User: How does this nanobody sit on its target, replication factor A protein 3 from Euplotes crassus?

Starting design: DVQLQASGGGSVQAGGSLRLSCVASQNISRFFAVGWYRQVPGSQRERVALIFGSGIDYAGSVEGRFTISRDNAKNSIYLQMNNLKPEDSAVYYCRADAYLAYWGQGTQVTVSS

Target: MSEEASRELFTPVLKEHLNDFSSSNVIFVGKVKSNDGRTLTLTDSNEDEVSITDFNGDSNITGFVEIRGVSSSDSSIEFKDITQYNSDFNLNQYEDMLKYGHKMNKDCLLP

In silico complex, binder last:
């Protein structure tokens, strides 16, 4: 198998984890609030905002999206890639499962 | 490290069925989310189906035709694809999310009209 095809690994995170993962590759799922052409703004289920900087995707992106990028602050991610989710995606349930996973992570989810 | 081995792709005529399988090198009960994604060359990767806890989410284009499942005893994730259409043709990737998100190698699905 080619290891180069899987070299870049990302950690799924909530907004509350962004600062702990500064300069690391992260996955963040949120609802699109606005897009000014270079910055995509997402909200989590608490309506807290995360800014996706250097965004170069479709200006008409709406709904729920998954962002892969580099955490750059407690509320910002430098854009690398995006995946569109369905408009009826259950963000609350997803975040609850991820919260549980990170809580157990100290002993169970870490490599 | 975690490795995911996807299989079950192939060529099928429209209206047919395929079942994709993904076997993990570790106990899949450790993953908070598992899913299937697909990609046509030149396009961005699309989420097809995702299991997270008791929740399951499908892309609208496959709902009612595809079923994702997991079997923790076999360390396996499945995608049953029924009533396949030419637009379902793509490379399909399984993914499992823990501390890191892990991708399987793709398996090609080709649906001819």
């Amino acid at each position: 198998m080619s290891e180069e095809a899987s070299r870049e690994l990302f950690t799924p995170v909530l907004k509350e984890h962004l600062n702990d993962f500064s300069s690391s590759n992260v996955i963040f799922v949120g609802k699109v609030k606005s897009n000014d052409g270079r910055t995509l703004t997402l909200t989590d289920s608490n309506e807290d905002e995360v800014s996706i900087t250097d965004f170069n995707g479709d200006s008409n992106i709406t709904g729920f999206v998954e962002i892969r990028g580099v955490s750059s602050s407690d509320s910002s991610i430098e854009f690398k890639d995006i995946t569109q989710y369905n408009s009826d995606f259950n963000l609350n349930q997803y975040e609850d499962m991820l919260k549980y996973g990170h809580k157990m992570n100290k002993d169970c989810l870490l490599p | 490290d975690v490795q995911l081995q996807a299989s079950g792709g192939g060529s099928v005529q429209a209206g047919g069925s395929l079942r994709l399988s993904c076997v993990a090198s570790q106990n899949i009960s450790r993953f908070f989310a598992v899913g299937w994604y697909r990609q046509v060359p030149g396009s961005q990767r699309e989420r097809v189906a995702l299991i997270f806890g008791s929740g399951i989410d499908y892309a609208g284009s496959v709902e009612g035709r595809f079923t994702i499942s997991r079997d923790n005893a076999k360390n396996s994730i499945y995608l049953q694809m029924n009533n396949l259409k030419p637009e379902d043709s793509a490379v399909y990737y399984c993914r499992a999310d823990a501390y890191l998100a892990y991708w399987g190698q793709g398996t090609q699905v080709t649906v001819s009209s």

Model: The binder's Phe32 and Phe52 cover a largely hydrophobic target patch including Phe89, Tyr94, Met97 and Leu98. CDR3 runs along target Leu9 to Pro12, and binder Arg95 forms a salt bridge with target Glu66. Numbering is sequential along each chain, not an antibody scheme. All structures and binding outcomes here are computed by a structure prediction model, not measured.

User: What does Phe32Leu do?

Model: It ranks about level with the start, which remains the incumbent, the best design so far. In CDR1, leucine keeps target Met97 but trades Pro12, Tyr94 and Leu98 for Gly101 and Cys108, apparently an even exchange.

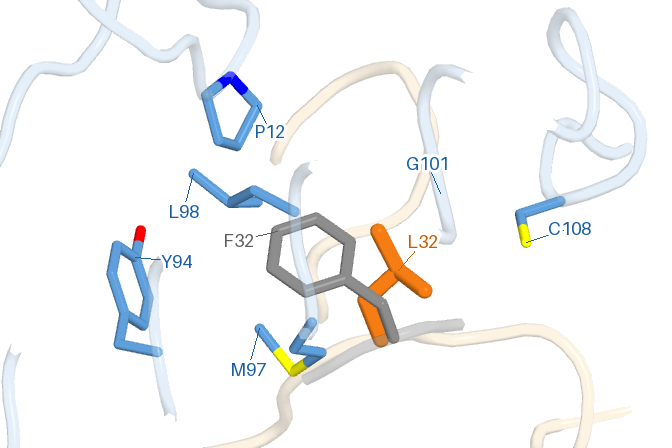
Phe32Leu, old side chain gray and new orange, with target Pro12, Tyr94, Met97 and Gly101 in blue. In every panel, a dashed line is a polar contact in that particular model; the discussion ignores those that don't recur across predictions.

User: What about Arg30Ile, Phe32Trp, Ala98Gly and Leu100Ile together?

Model: This variant ranks better and becomes the incumbent. Ile30 rests against target Leu110 and Pro111, in a region arginine only grazed, while Trp32 keeps phenylalanine's partners and adds target Gly101. The two CDR3 positions keep their contacts. Broader hydrophobic coverage may help, but no single replacement can take the credit.

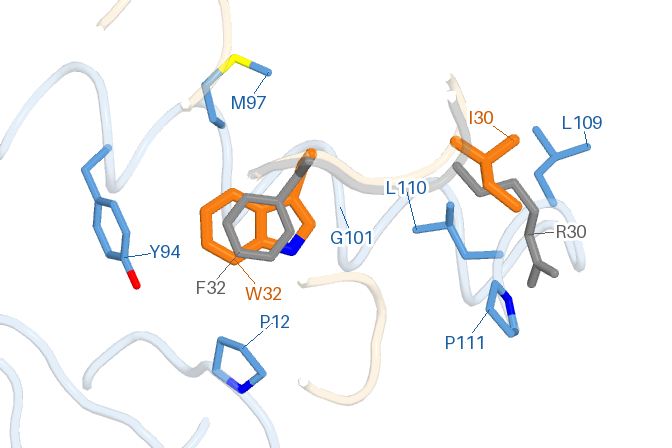
Phe32Trp and Arg30Ile with target Met97, Gly101, Leu110 and Pro111.

User: And Phe52Leu?

Model: It is predicted to weaken binding, so Phe52 stays. In CDR2, leucine retains target Gln93 and Tyr94 and gains Met97, but loses Phe89. An aromatic ring probably fits this aromatic patch better.

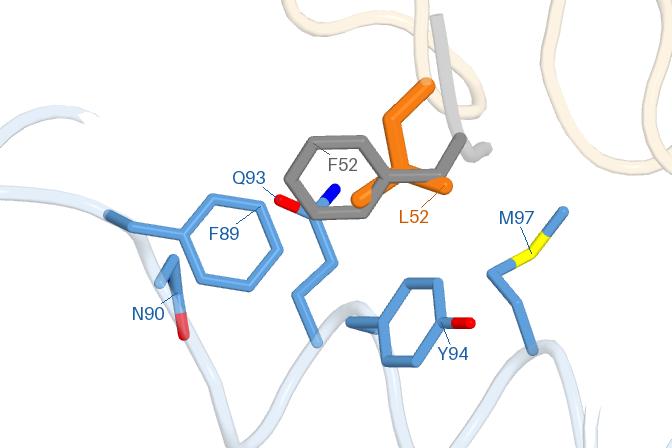
Phe52Leu with target Phe89, Gln93, Tyr94 and Met97.

User: How does Ala59Asp fare?

Model: The ranking is essentially unchanged, and the incumbent stands. Either residue only brushes target Asn86, so the added CDR2 charge seems to find no partner.

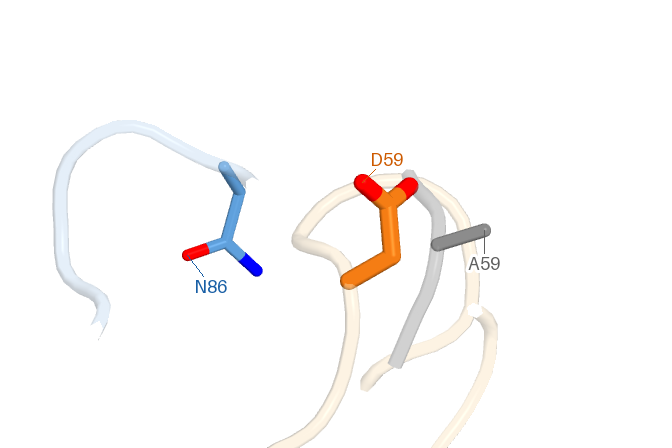
Ala59Asp beside target Asn86.

User: What happens with Ile30Tyr?

Model: It ranks better and is carried forward. Yet tyrosine gives up isoleucine's packing on target Leu110 and Pro111 without finding a steady partner. Elsewhere, binder Trp32 gains target His102 and loses Tyr94, and binder Arg47 reaches target Phe89. These mixed shifts do not clearly explain the gain.

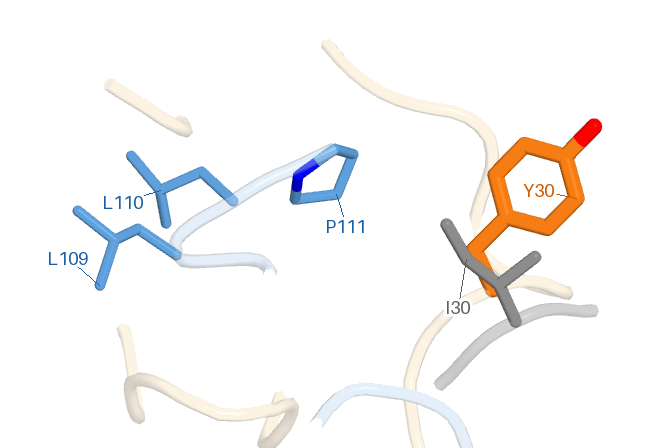
Ile30Tyr with target Leu109, Leu110 and Pro111.

User: And Leu50Ile, Phe52Thr, Gly55Ser and Arg95Leu?

Model: The variant ranks far worse and is dropped. The model cannot place it reliably, so its contacts are unknown. It removes both the Phe52 ring and the charge that paired with target Glu66, and either loss could matter.

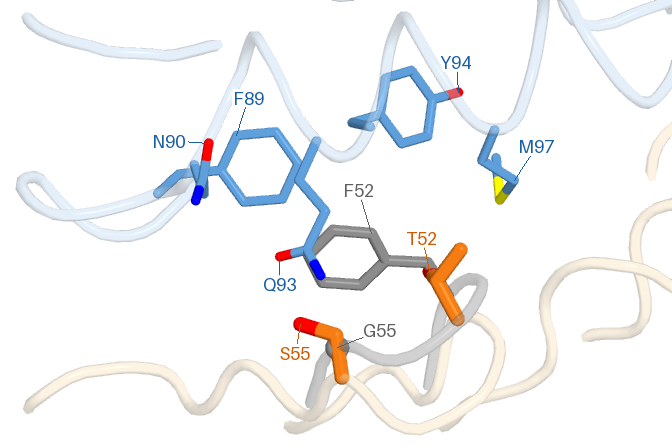
Phe52Thr and Gly55Ser laid onto the earlier pose, with target Phe89, Gln93 and Tyr94.

User: What of Phe31Met, Phe52His, Gly55Asn and Asp57Trp?

Model: Predicted binding is much weaker, and the incumbent holds. The binder sits differently: position 52 leaves the target's Phe89 patch for the region around Phe21, His102 and Asn105, while Trp57 meets target Cys108 and Leu109. Together, the replacements seem to undo CDR2's original fit.

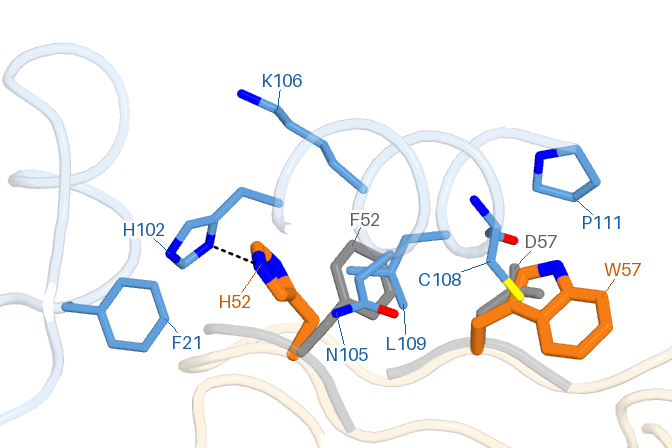
Phe52His and Asp57Trp, with the old binder laid onto the new pose, near target Phe21, His102 and Leu109.

User: How about Gln26Ile, Trp32Val, Tyr99Glu and Tyr102Phe?

Model: This set ranks far worse and is not kept. Val32 only skims the helix that tryptophan covered. Glu99 loses tyrosine's contacts with target Thr11, Phe21 and His102, meeting Asn105 and Pro111 instead. Phe102 leaves target Leu9, while Ile26 settles on target Pro111. Losing two large aromatic side chains is a plausible cause.

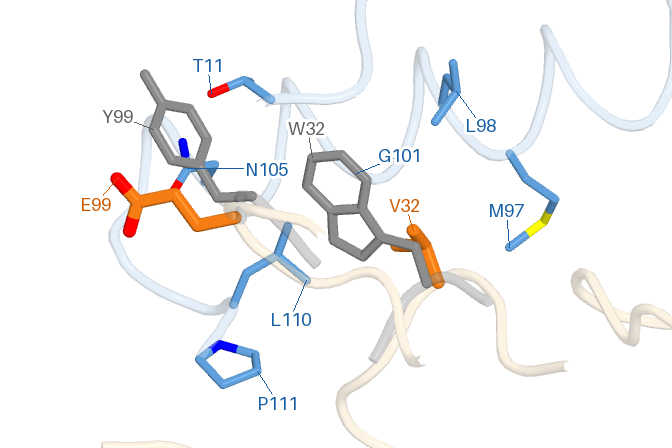
Tyr99Glu and Trp32Val with target Thr11, Met97, Asn105 and Pro111.

User: What does Asp57Tyr do?

Model: It is predicted to weaken binding sharply, so Asp57 stays. The CDR2 aspartate lies against target Phe89, despite the nearby like charge of target Asp88. Tyrosine merely grazes target Gln93, and framework hydrogen bonds to target Glu66 and Asn86 disappear. The ring may be too bulky here.

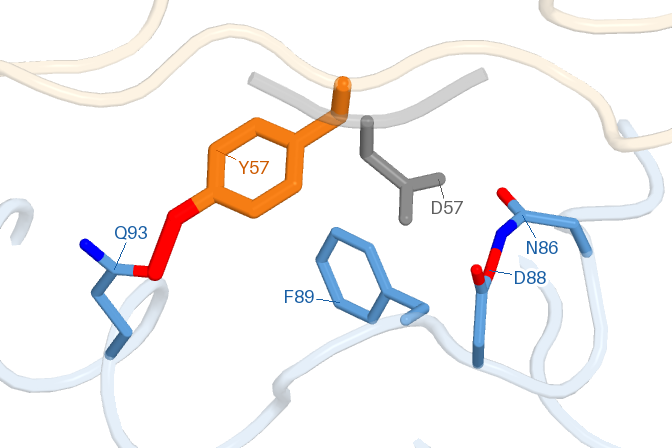
Asp57Tyr with target Asn86, Asp88, Phe89 and Gln93.

User: And Trp32Phe, Gly98Leu, Ile100Gly and Ala101Glu?

Model: They rank far worse and are discarded. No dependable pose emerges. In the incumbent, Ile100 touches target Leu9 and Ala101 pairs backbones with target Phe10. Disturbing that stretch while shrinking Trp32 could be responsible.

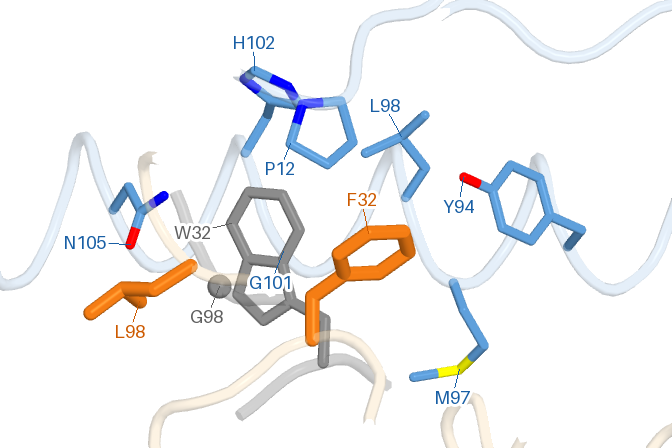
Trp32Phe and Gly98Leu with target Pro12, Met97, Leu98 and His102.

User: What comes of Leu50Ser?

Model: It is predicted to strengthen binding, giving a new incumbent. Leucine hardly reached target Phe89, and serine has no lasting contact. Elsewhere, binder Asp57 gains a hydrogen bond to target Asn86 and binder Arg45 meets target Thr83, though other hydrogen bonds are lost. The benefit may be indirect, with a smaller CDR2 residue letting its neighbours settle.

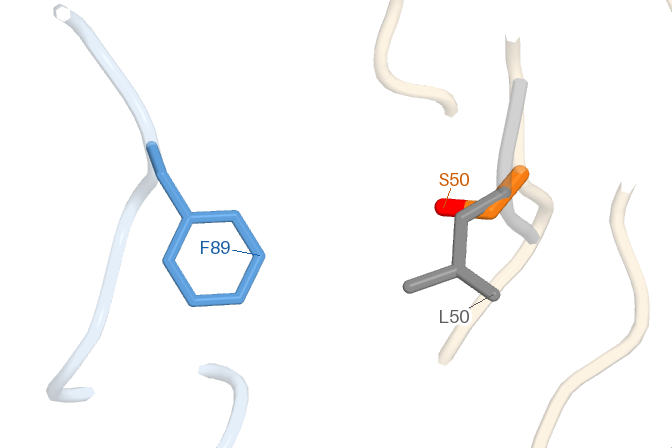
Leu50Ser near target Phe89.

User: What about Ser54Leu, Ala59Asn, Ile100Leu and Ala101Tyr?

Model: The variant ranks far worse, leaving the incumbent in place. The first three positions change little in their contacts. Tyr101 swaps the backbone bond to target Phe10 for contacts with Pro12, Ile27, Glu66 and Tyr94, while binder Trp32, Ala33 and Phe52 each lose some helix packing. Its bulk may shift the binder.

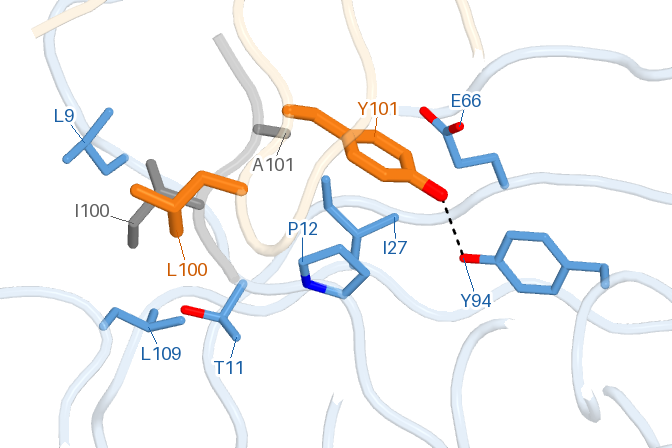
Ala101Tyr and Ile100Leu with target Leu9, Pro12, Ile27, Glu66 and Tyr94.

User: And Trp32Phe, Ser50Leu, Gly55Ile and Ile100Leu?

Model: This combination ranks worse and is set aside. Leu50, Ile55 and Leu100 add packing on target Phe89, Gln93 and Thr11, respectively, but Phe32 exchanges target Gly101 and His102 for Tyr94. The set also reverses the favorable Leu50Ser replacement, so the cost may be shared.

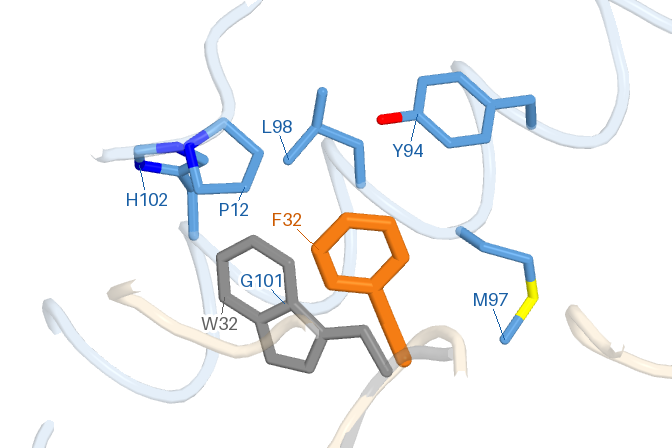
Trp32Phe with target Tyr94, Met97, Gly101 and His102.

User: What does Trp32Phe do alone?

Model: Predicted binding weakens greatly, so Trp32 stays. Phenylalanine again gains target Tyr94 but misses Gly101 and His102, and binder Ala33 and Phe52 lose target Met97. Tryptophan's larger ring system probably spans the helix better. The previous variant's other replacements apparently softened this loss.

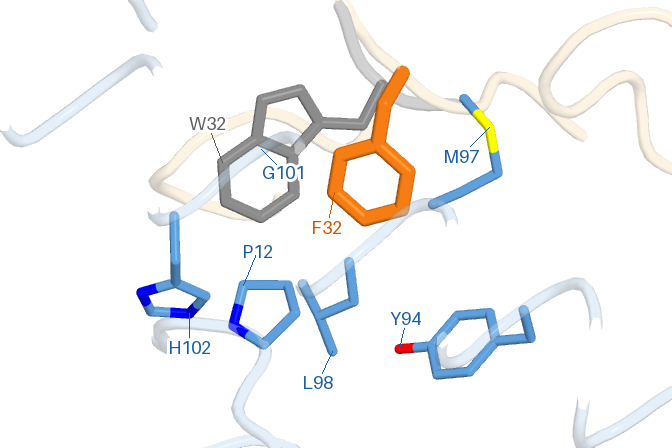
Trp32Phe amid target Pro12, Tyr94, Met97, Leu98, Gly101 and His102.

User: How does Ala101Trp fare?

Model: It ranks far worse, and alanine is retained. Like tyrosine here, tryptophan reaches target Pro12, Ile27 and Glu66 but forfeits the backbone bond to Phe10. Binder Tyr99 also loses its hydrogen bond to target Thr11. A large side chain seems to pry CDR3 from this target loop.

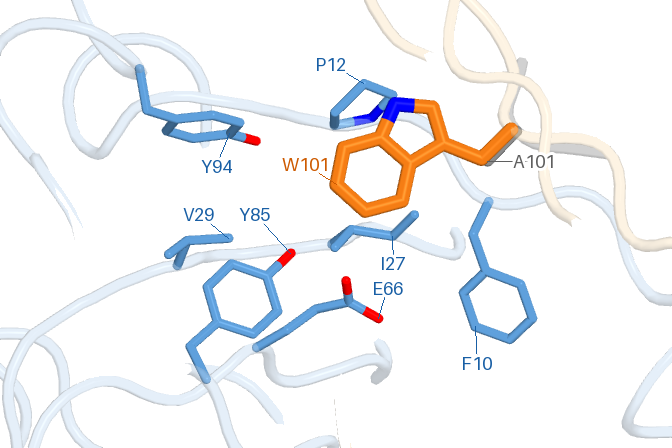
Ala101Trp with target Phe10, Pro12, Ile27 and Glu66.

User: And Tyr99Arg?

Model: It is predicted to weaken binding, so Tyr99 remains. Arginine keeps target Asn105 and bonds to the Pro111 backbone, but abandons Thr11, Phe21 and His102. Glutamate shifted the same way, suggesting that the missing ring matters more than the sign of the charge.

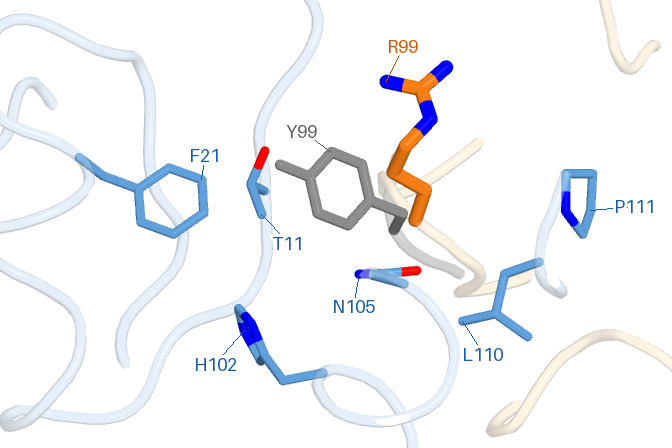
Tyr99Arg with target Thr11, Phe21, His102, Asn105 and Pro111.

User: Which design is best overall?

Model: The incumbent established by Leu50Ser ranks far better than the start, with a confidently predicted interface. It carries Arg30Tyr, Phe32Trp, Leu50Ser, Ala98Gly and Leu100Ile.

Final design: DVQLQASGGGSVQAGGSLRLSCVASQNISYFWAVGWYRQVPGSQRERVASIFGSGIDYAGSVEGRFTISRDNAKNSIYLQMNNLKPEDSAVYYCRADGYIAYWGQGTQVTVSS

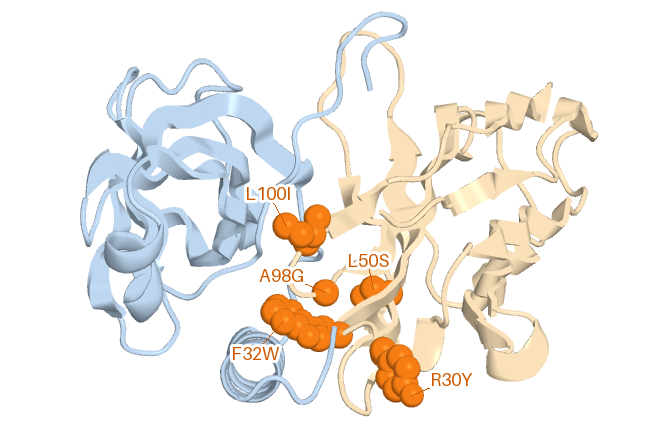
The final complex, target pale blue and binder pale orange, with side chains changed from the start as orange spheres.

User: What does this target want from a binder?

Model: The predictions favor aromatic anchors: Trp32 across the target helix from Met97 to His102, Phe52 against target Phe89 and Tyr94, and Tyr99 by target Phe21 and His102. They also favor a small residue at binder position 101, preserving the backbone pairing with target Phe10, next to an aliphatic residue at 100 resting on target Leu9.

Around these, the preferred binder has a small, polar Ser50, keeps Asp57 and carries Tyr30, which does touch target Leu110 and Pro111 in the final model. Binder Arg95 keeps its salt bridge to target Glu66, though no variant isolates its value.

The predictions argue against shrinking the aromatic anchors or placing bulky rings at binder positions 57 and 101. Extra packing seems to help little when it displaces the contacts already holding the interface together.